The surface this antibody covers, on a DivIVA domain-containing protein from Kineosporia, has two characters. One part is an acidic patch running onto a helix, and the other is a loop offering exposed backbone and hydrophobic side chains.

Target sequence: MAKKLFPVVLRGYDTDQIDELFTRIDEVLANGDADARAAVREELKSTVFTFAARGYPPTDVAMAVDQRLSALS

Starting antibody Fv: VH: QVQLVQSGAEVKKPGASVKVSCKASGYTFTDRAIHWVRQAPGQGLEWMGRILPRSGGTKYAPRLQDRVTMTRDTSTSTVYMELSSLRSEDTAVYYCARPAAGFGIAYWGQGTTVTVSS VL: DVVMTQSPLSLPVTLGQPASISCKSSQSLLFDGQSIGLHWFQQRPGQSPRRLIYKVSNRDSGVPDRFSGSGSGTDFTLKISRVEAEDVGVYYCMQTFQIPATFGQGTRLEIK

Predicted complex (target, then binder):
């Protein structure tokens, strides 16, 4: 079981949504072909992150999104 | 293409439980959330919750969280929604639905009518 | 919870005329300069809902260009430039900005 990517704070992004998306993207980065990379890149660019009462800090998520978008290019 | 096929109509008495299935095909089952939405006769749409099939993680609408349970079986690409302690106001069509990549619900099942009557 | 309020709830329209449906959220859906967690659905009589517009203004595949969406913050609008007989049904807005996701109460469009 992977530990939390970031500290959990009041009113942040849904941790389940972030964990699931980033796990899938990281699998594609490790083992995916060009079509898979393009698909998750478009998904990451278009994802609407949902706020929850407790979740990941938006600034940490934004930085991690930028890092993954760069790696998928 | 993407299909969500739900189990058949149910007639239940108050106090009973119902379990509706939703079998997904046409995509990698674990890649997308499955949402449940219901619609009482002549009424609007009510979001009930969602499940992430990869982890089994759930989020429920607060109004229903004490009575709803969502589960999945990855070996059959099937999601289940169970609603307990049924009341007449739970009479509705229950839909499973899947978002298109990262945004709003796009693909809907055919609906399952649940009727709760004495 | 974010409450989504639609107006009007009943919308009789003469065939060929424009229609406009308002959706207002109880909280701003704006984040990082954008409002993108707002979507529109059509439900024809006896059918499952169908997505029309996603992320405020993007038409889904197969949706006629007479449908358009706009808005930001708390105020969003669905427009039909020329209503056709096939447009009869109930229209819902939905927010996916914040858990729990919520729908507007629906707008019933009819041909008068």
């Amino acid at each position: 079981m992977a530990k939390k990517l970031f500290p959990v704070v009041l009113r942040g992004y849904d941790t389940d949504q972030i964990d699931e998306l980033f796990t899938r993207i990281d699998e594609v980065l490790a083992n995916g072909d060009a079509d898979a990379r393009a698909a998750v890149r478009e998904e990451l660019k278009s994802t609407v992150f949902t706020f929850a009462a407790r979740g990941y800090p938006p600034t940490d998520v934004a930085m991690a999104v930028d890092q993954r978008l760069s790696a998928l290019s | 293409q993407v299909q969500l096929v739900q189990s058949g109509a149910e007639v239940k008495k108050p106090g009973a439980s119902v379990k509706v299935s939703c079998k997904a095909s046409g995509y990698t089952f674990t890649d997308r959330a499955i949402h449940w939405v219901r619609q009482a006769p002549g009424q609007g749409l009510e979001w009930m919750g969602r499940i992430l099939p990869r982890s089994g993680g759930t989020k429920y609408a607060p109004r229903l969280q004490d009575r709803v349970t969502m589960t999945r079986d990855t070996s059959t690409s099937t999601v289940y929604m169970e609603l307990s302690s049924l009341r007449s106001e739970d009479t509705a069509v229950y839909y499973c639905a899947r978002p298109a990549a990262g945004f709003g619900i796009a693909y809907w099942g055919q609906g399952t009518t649940v009727t709760v009557s004495s | 919870d974010v409450v989504m309020t639609q107006s009007p709830l009943s919308l009789p329209v003469t065939l060929g005329q424009p229609a406009s449906i308002s959706c207002k959220s109880s909280q701003s859906l704006l984040f990082d300069g954008q409002s993108i967690g707002l979507h529109w659905f059509q439900q024809r009589p006896g059918q499952s809902p169908r997505r029309l517009i996603y992320k405020v203004s993007n038409r889904d595949s197969g949706v006629p260009d007479r449908f358009s969406g706009s808005g930001s913050g708390t105020d969003f609008t669905l427009k039909i430039s020329r209503v056709e007989a096939e447009d009869v049904g109930v229209y819902y807005c939905m927010q996916t900005f914040q858990i729990p996701a919520t729908f507007g109460q629906g707008t019933r469009l009819e041909i008068k």

Residues are numbered sequentially along each chain, not by an antibody convention. Every structure here, and every gain, loss or tie, is computed rather than measured.

What does heavy-chain D31L/G102N do? D31 makes a backbone hydrogen bond to target R24, and G102 pairs its backbone with that of target V48. The design ranks lower than the start. It has no reliable modelled pose, so contacts cannot say which change is responsible.

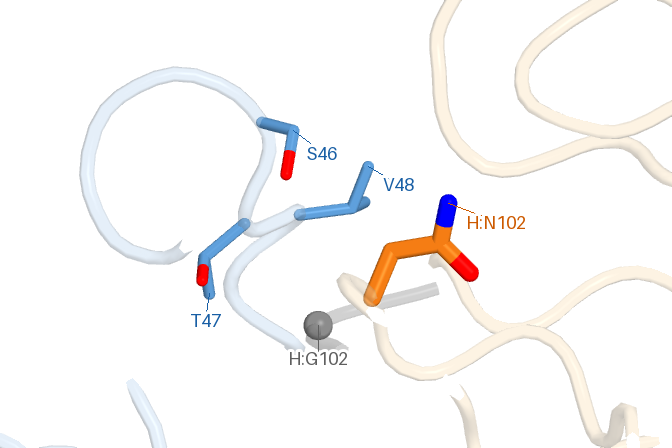
Heavy-chain G102N near target S46, T47 and V48, with the old side chain gray, the new one orange and the target blue. In every panel, a dashed line is a polar contact in that particular model; the discussion ignores those that don't recur across predictions.

How about heavy-chain K59L with light-chain F31L? K59 only grazes target D14 and D16, while F31 rests against target Y13, F51 and P58. Predicted binding is weaker, and the start is kept. The pose is uncertain, leaving the cause open.

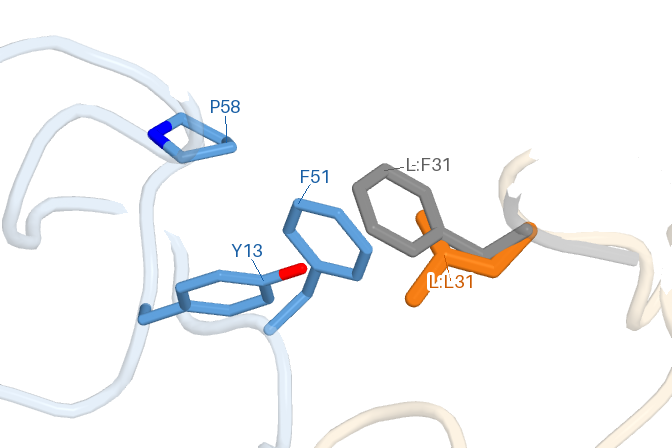
Light-chain F31L, overlaid on the earlier pose, near target Y13, F51 and P58.

What follows from heavy-chain L52F? The leucine, in CDR-H2, lies against target D16 and E20. This design ranks far higher and becomes the best design so far. F52 keeps both contacts and adds target Q17, probably because the broad ring covers more of the helix. Heavy-chain R50 also settles against D16, although heavy-chain A101 loses its bond to target S46 and light-chain F31 leaves target Y13.

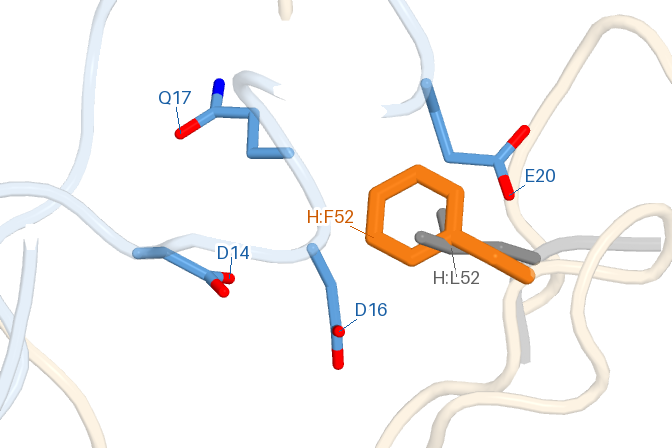
Heavy-chain L52F beside target D14, D16, Q17 and E20.

Where does heavy-chain R54T land? R54 forms salt bridges with target E20 and E27 but sits near the like-charged target R24. It lands lower in the ranking than the best design so far. Threonine touches and hydrogen-bonds to E20, so the lost bridges apparently outweigh any relief from repulsion.

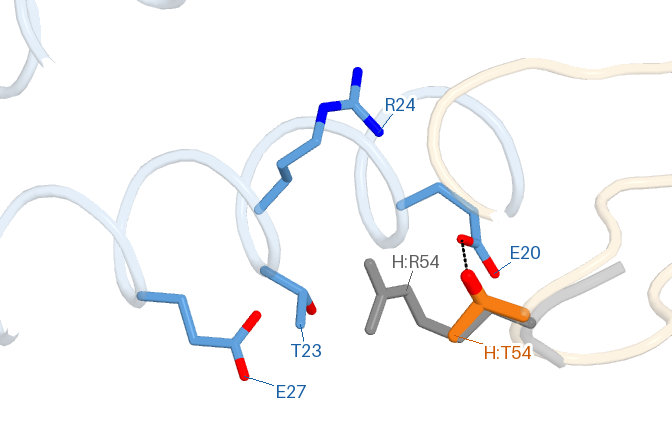
Heavy-chain R54T near target E20, T23, R24 and E27.

What comes of heavy-chain D31S/T58V? D31 leans on target R24 and makes a backbone bond to it, and T58 brushes target D16. The ranking is about level, and the pair is not carried forward. Serine keeps the backbone bond and valine stays peripheral, which may explain the tie despite some lost packing.

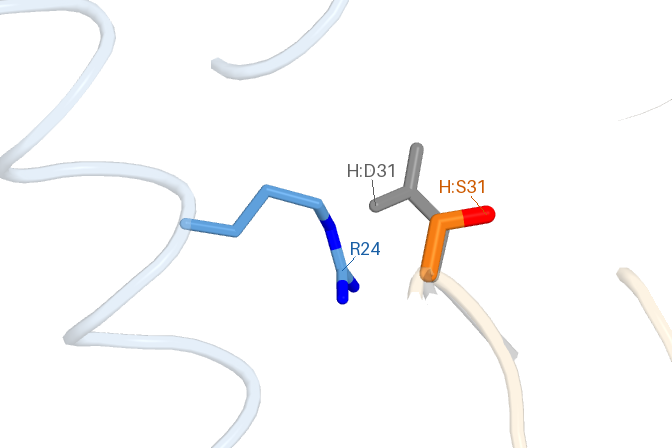
Heavy-chain D31S beside target R24.

How does heavy-chain R50S fare? R50, in CDR-H2, forms salt bridges with target D14 and D16. The design is predicted to bind more weakly. Serine makes no lasting contact, and heavy-chain K59 takes over both bridges, seemingly without making up for the arginine.

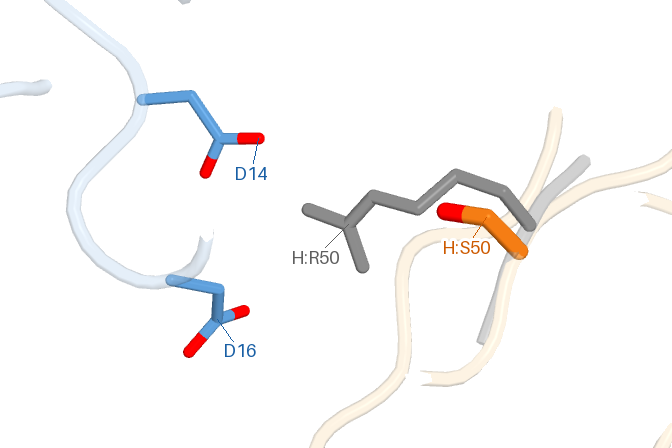
Heavy-chain R50S facing target D14 and D16.

And heavy-chain R32W/R50Y? R32 pairs with target E43, close to target R24, and R50 pairs with target D14 and D16. This one ranks far lower, with no dependable pose. Losing salt bridges at two sites is a plausible cause.

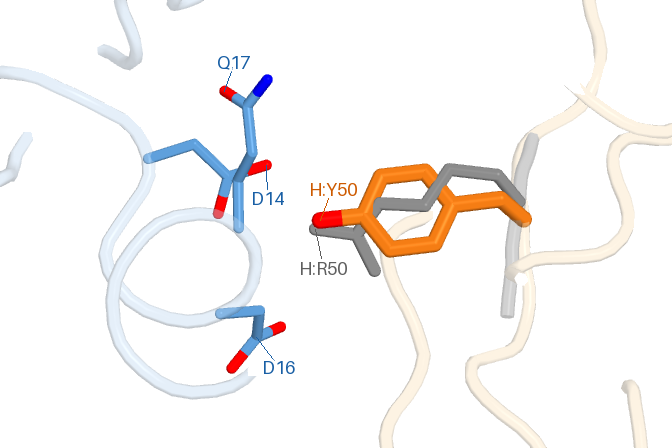
Heavy-chain R50Y, overlaid on the earlier pose, near target D14, D16 and Q17.

What happens with heavy-chain G102D and light-chain T96Q? In the best design so far, G102 of CDR-H3 skims target E43, S46 and T47, and T96 of CDR-L3 makes a backbone bond to target T50. The design ranks higher, and both changes are kept. D102 pairs backbones with target V48, Q96 retains the T50 bond, and heavy-chain F103 gains contact with target Q17. CDR-H3 may be better seated, but neither change can be credited alone.

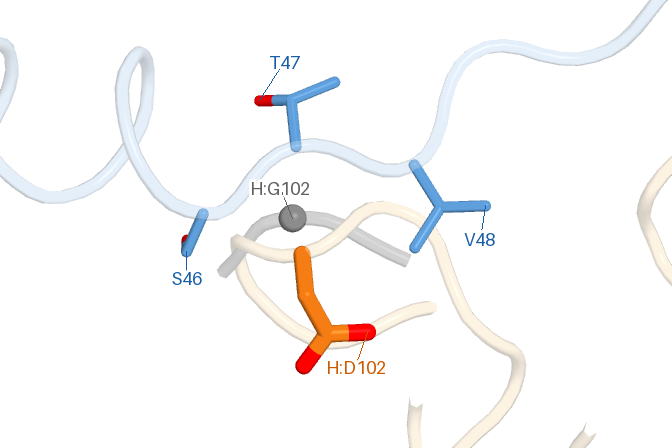
Heavy-chain G102D alongside target S46, T47 and V48.

What is the effect of heavy-chain F52H with light-chain G37M? F52 covers target D16, Q17 and E20, while G37 hardly reaches target V48. Predicted binding is far weaker. H52 holds only D16, M37 presses on V48, and the pose shifts, breaking hydrogen bonds to the backbone of target S46 and V48. The smaller, more polar ring, the added bulk of methionine, or both could be responsible.

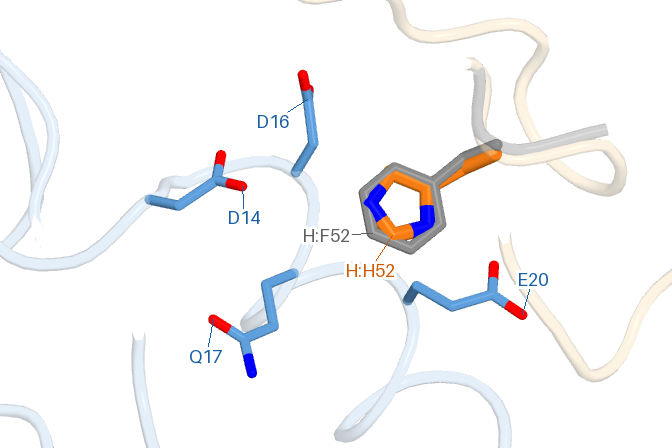
Heavy-chain F52H beside target D14, D16, Q17 and E20.

How do heavy-chain R50H and light-chain F97V do together? R50 bridges target D14 and D16, and F97 meets target F51 through both packing and backbone pairing. Together they rank far lower. H50 manages just a hydrogen bond to D14, and V97 keeps only the backbone pairing. New salt bridges from heavy-chain R54 and K59 appear unable to offset these losses.

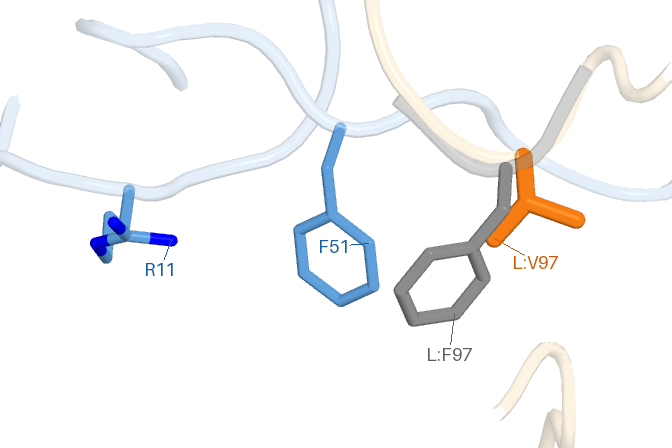
Light-chain F97V near target R11 and F51.

What about light-chain K55W? This CDR-L2 lysine hydrogen-bonds to the backbone of target S46 and lies along target V48. The design is predicted to bind far more weakly, and its pose is unresolved. A rigid, bulky indole probably cannot reproduce the reach of a slender lysine.

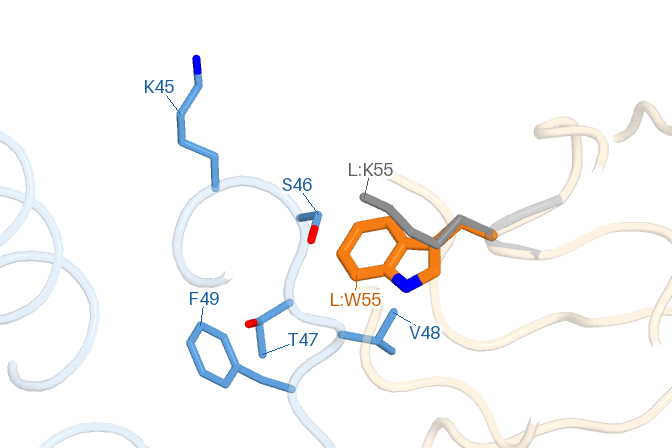
Light-chain K55W, overlaid on the earlier pose, near target K45 through F49.

Where does heavy-chain F52L/F103L place? F52 spans target D16, Q17 and E20, and F103 also rests on Q17. It ranks far lower than the best design so far. L52 loses Q17, whereas L103 keeps it and adds target T47. The earlier comparison of leucine and phenylalanine at 52 suggests that this reversal explains much of the drop, while the share of F103L is unknown.

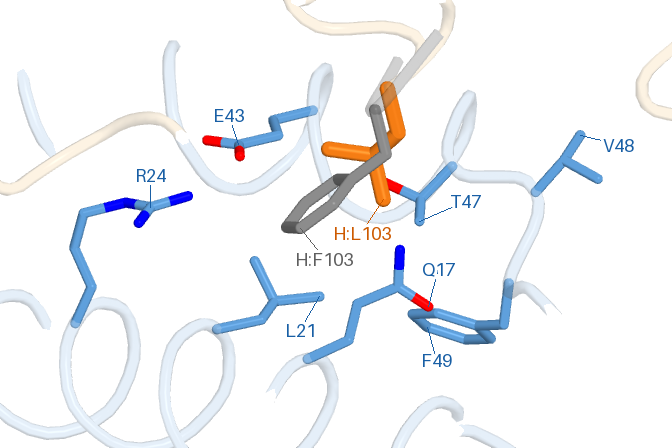
Heavy-chain F103L among target residues including Q17, L21, T47 and V48.

What does light-chain F31M/I36V bring? In CDR-L1, F31 contacts target F51 and P58, and I36 just reaches target V48. Predicted binding is essentially unchanged, and the pair is set aside. M31 keeps F51 and trades P58 for target Y13, while V36 sits against V48. One set of hydrophobic contacts seems to stand in for another.

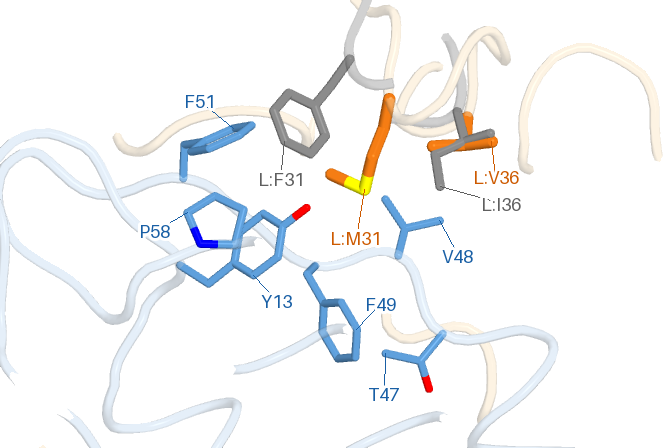
Light-chain F31M/I36V near target Y13, V48, F51 and P58.

How does heavy-chain R50Y/G57T compare? R50 pairs with target D14 and D16, and G57 lies at the fringe of D16. The design ranks far lower and yields no trustworthy pose. The missing positive charge is a likely contributor.

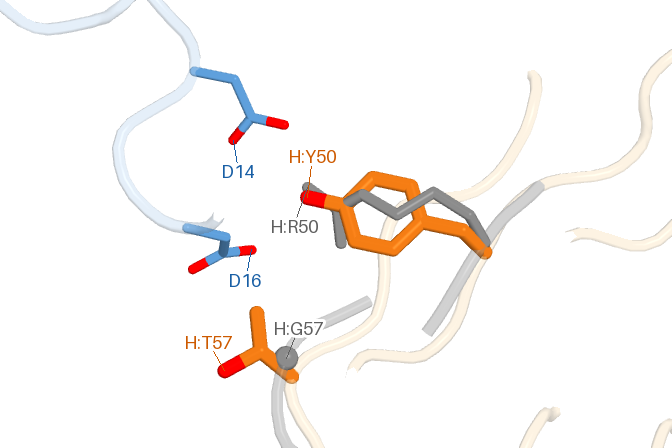
Heavy-chain R50Y/G57T, overlaid on the earlier pose, near target D14 and D16.

What if the changes are heavy-chain R50N/G57E? They replace the same bridging arginine and the same glycine beside target D16. Far weaker binding is predicted, again without a settled pose. Removing a positive charge and adding a negative one could make this acidic patch repel the loop.

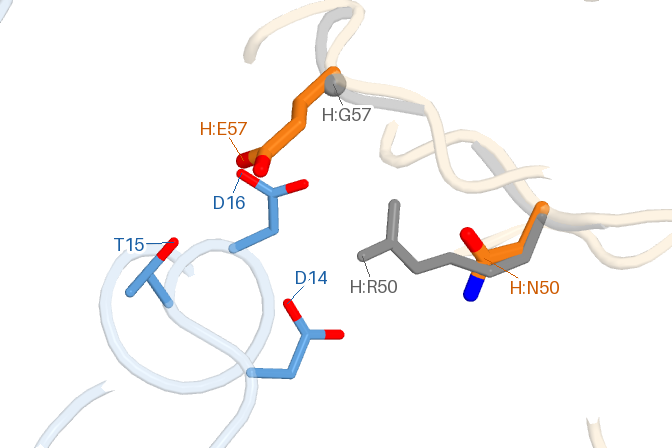
Heavy-chain R50N/G57E, overlaid on the earlier pose, near target D14, T15 and D16.

What does heavy-chain R50Y do alone? Only the arginine bridging target D14 and D16 is exchanged. The result ranks far lower, with no clear pose. This change is therefore enough for a large drop without R32W or G57T, presumably because a neutral ring cannot balance two carboxylates.

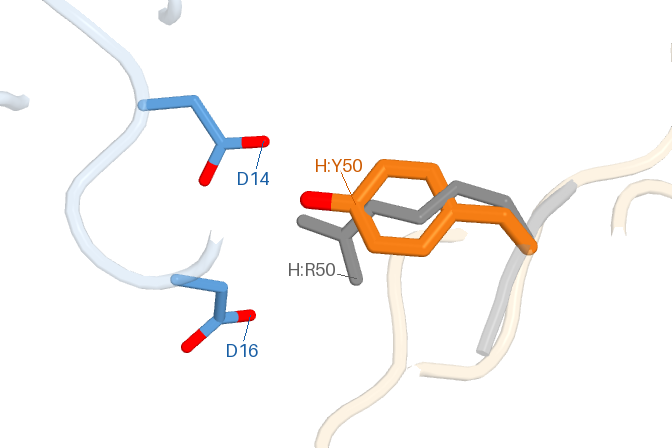
Heavy-chain R50Y, overlaid on the earlier pose, facing target D14 and D16.

How does light-chain I99Y/A101Y turn out? In CDR-L3, I99 touches target D14 and T50 and pairs backbones with target F51, while A101 has no stable contact. The design is predicted to bind more tightly, and both changes are kept. Y99 preserves those contacts, reaches target A52 and hydrogen-bonds to D14, while Y101 lies against T50 and hydrogen-bonds to it. Tyrosine likely suits this partly polar surface by offering both a ring and a hydroxyl, though the two contributions cannot be separated.

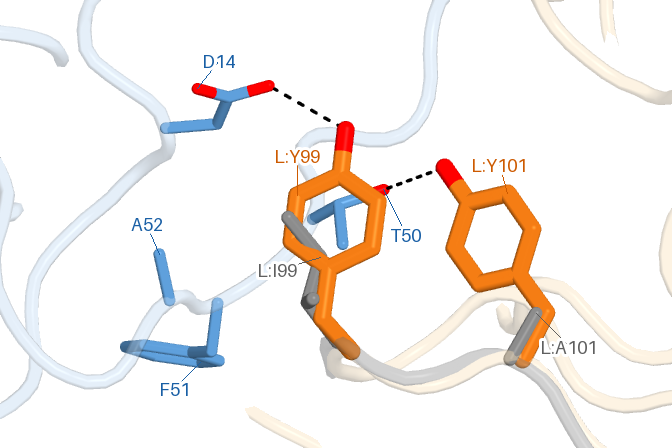
Light-chain I99Y/A101Y beside target D14, T50, F51 and A52.

The best design overall carries heavy-chain L52F/G102D and light-chain T96Q/I99Y/A101Y, and it ranks far higher than the start.

Its sequence: VH: QVQLVQSGAEVKKPGASVKVSCKASGYTFTDRAIHWVRQAPGQGLEWMGRIFPRSGGTKYAPRLQDRVTMTRDTSTSTVYMELSSLRSEDTAVYYCARPAADFGIAYWGQGTTVTVSS VL: DVVMTQSPLSLPVTLGQPASISCKSSQSLLFDGQSIGLHWFQQRPGQSPRRLIYKVSNRDSGVPDRFSGSGSGTDFTLKISRVEAEDVGVYYCMQQFQYPYTFGQGTRLEIK

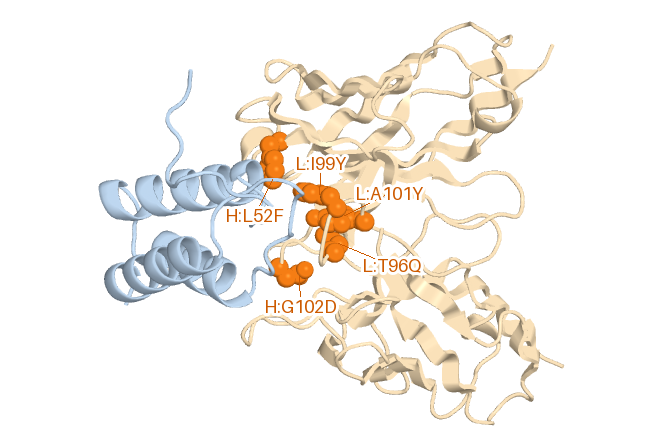
The whole final complex, with the target pale blue, the antibody pale orange and side chains that differ from the start as orange spheres.

On the acidic side of this target, the predictions favor positive charge next to a broad hydrophobic ring. That means arginine at heavy-chain 50 for target D14 and D16, arginine at heavy-chain 54 for target E20, and phenylalanine at heavy-chain 52 lying across the helix.

Along the target loop, they favor lysine at light-chain 55 and a CDR-L3 that bonds through its backbone to target T50 and F51. The preferred light chain has phenylalanine at 97 and tyrosines at 99 and 101, and its Q96 comes with heavy-chain D102, although the evidence for these comes only from paired changes. Heavy-chain 31 and 58 and light-chain 31 and 36 tolerate some modest exchanges.

The predictions argue against replacing either CDR-H2 arginine with a neutral residue, shrinking the side chain at heavy-chain 52, or putting tryptophan at light-chain 55. Every design that gives up heavy-chain R50 ranks lower.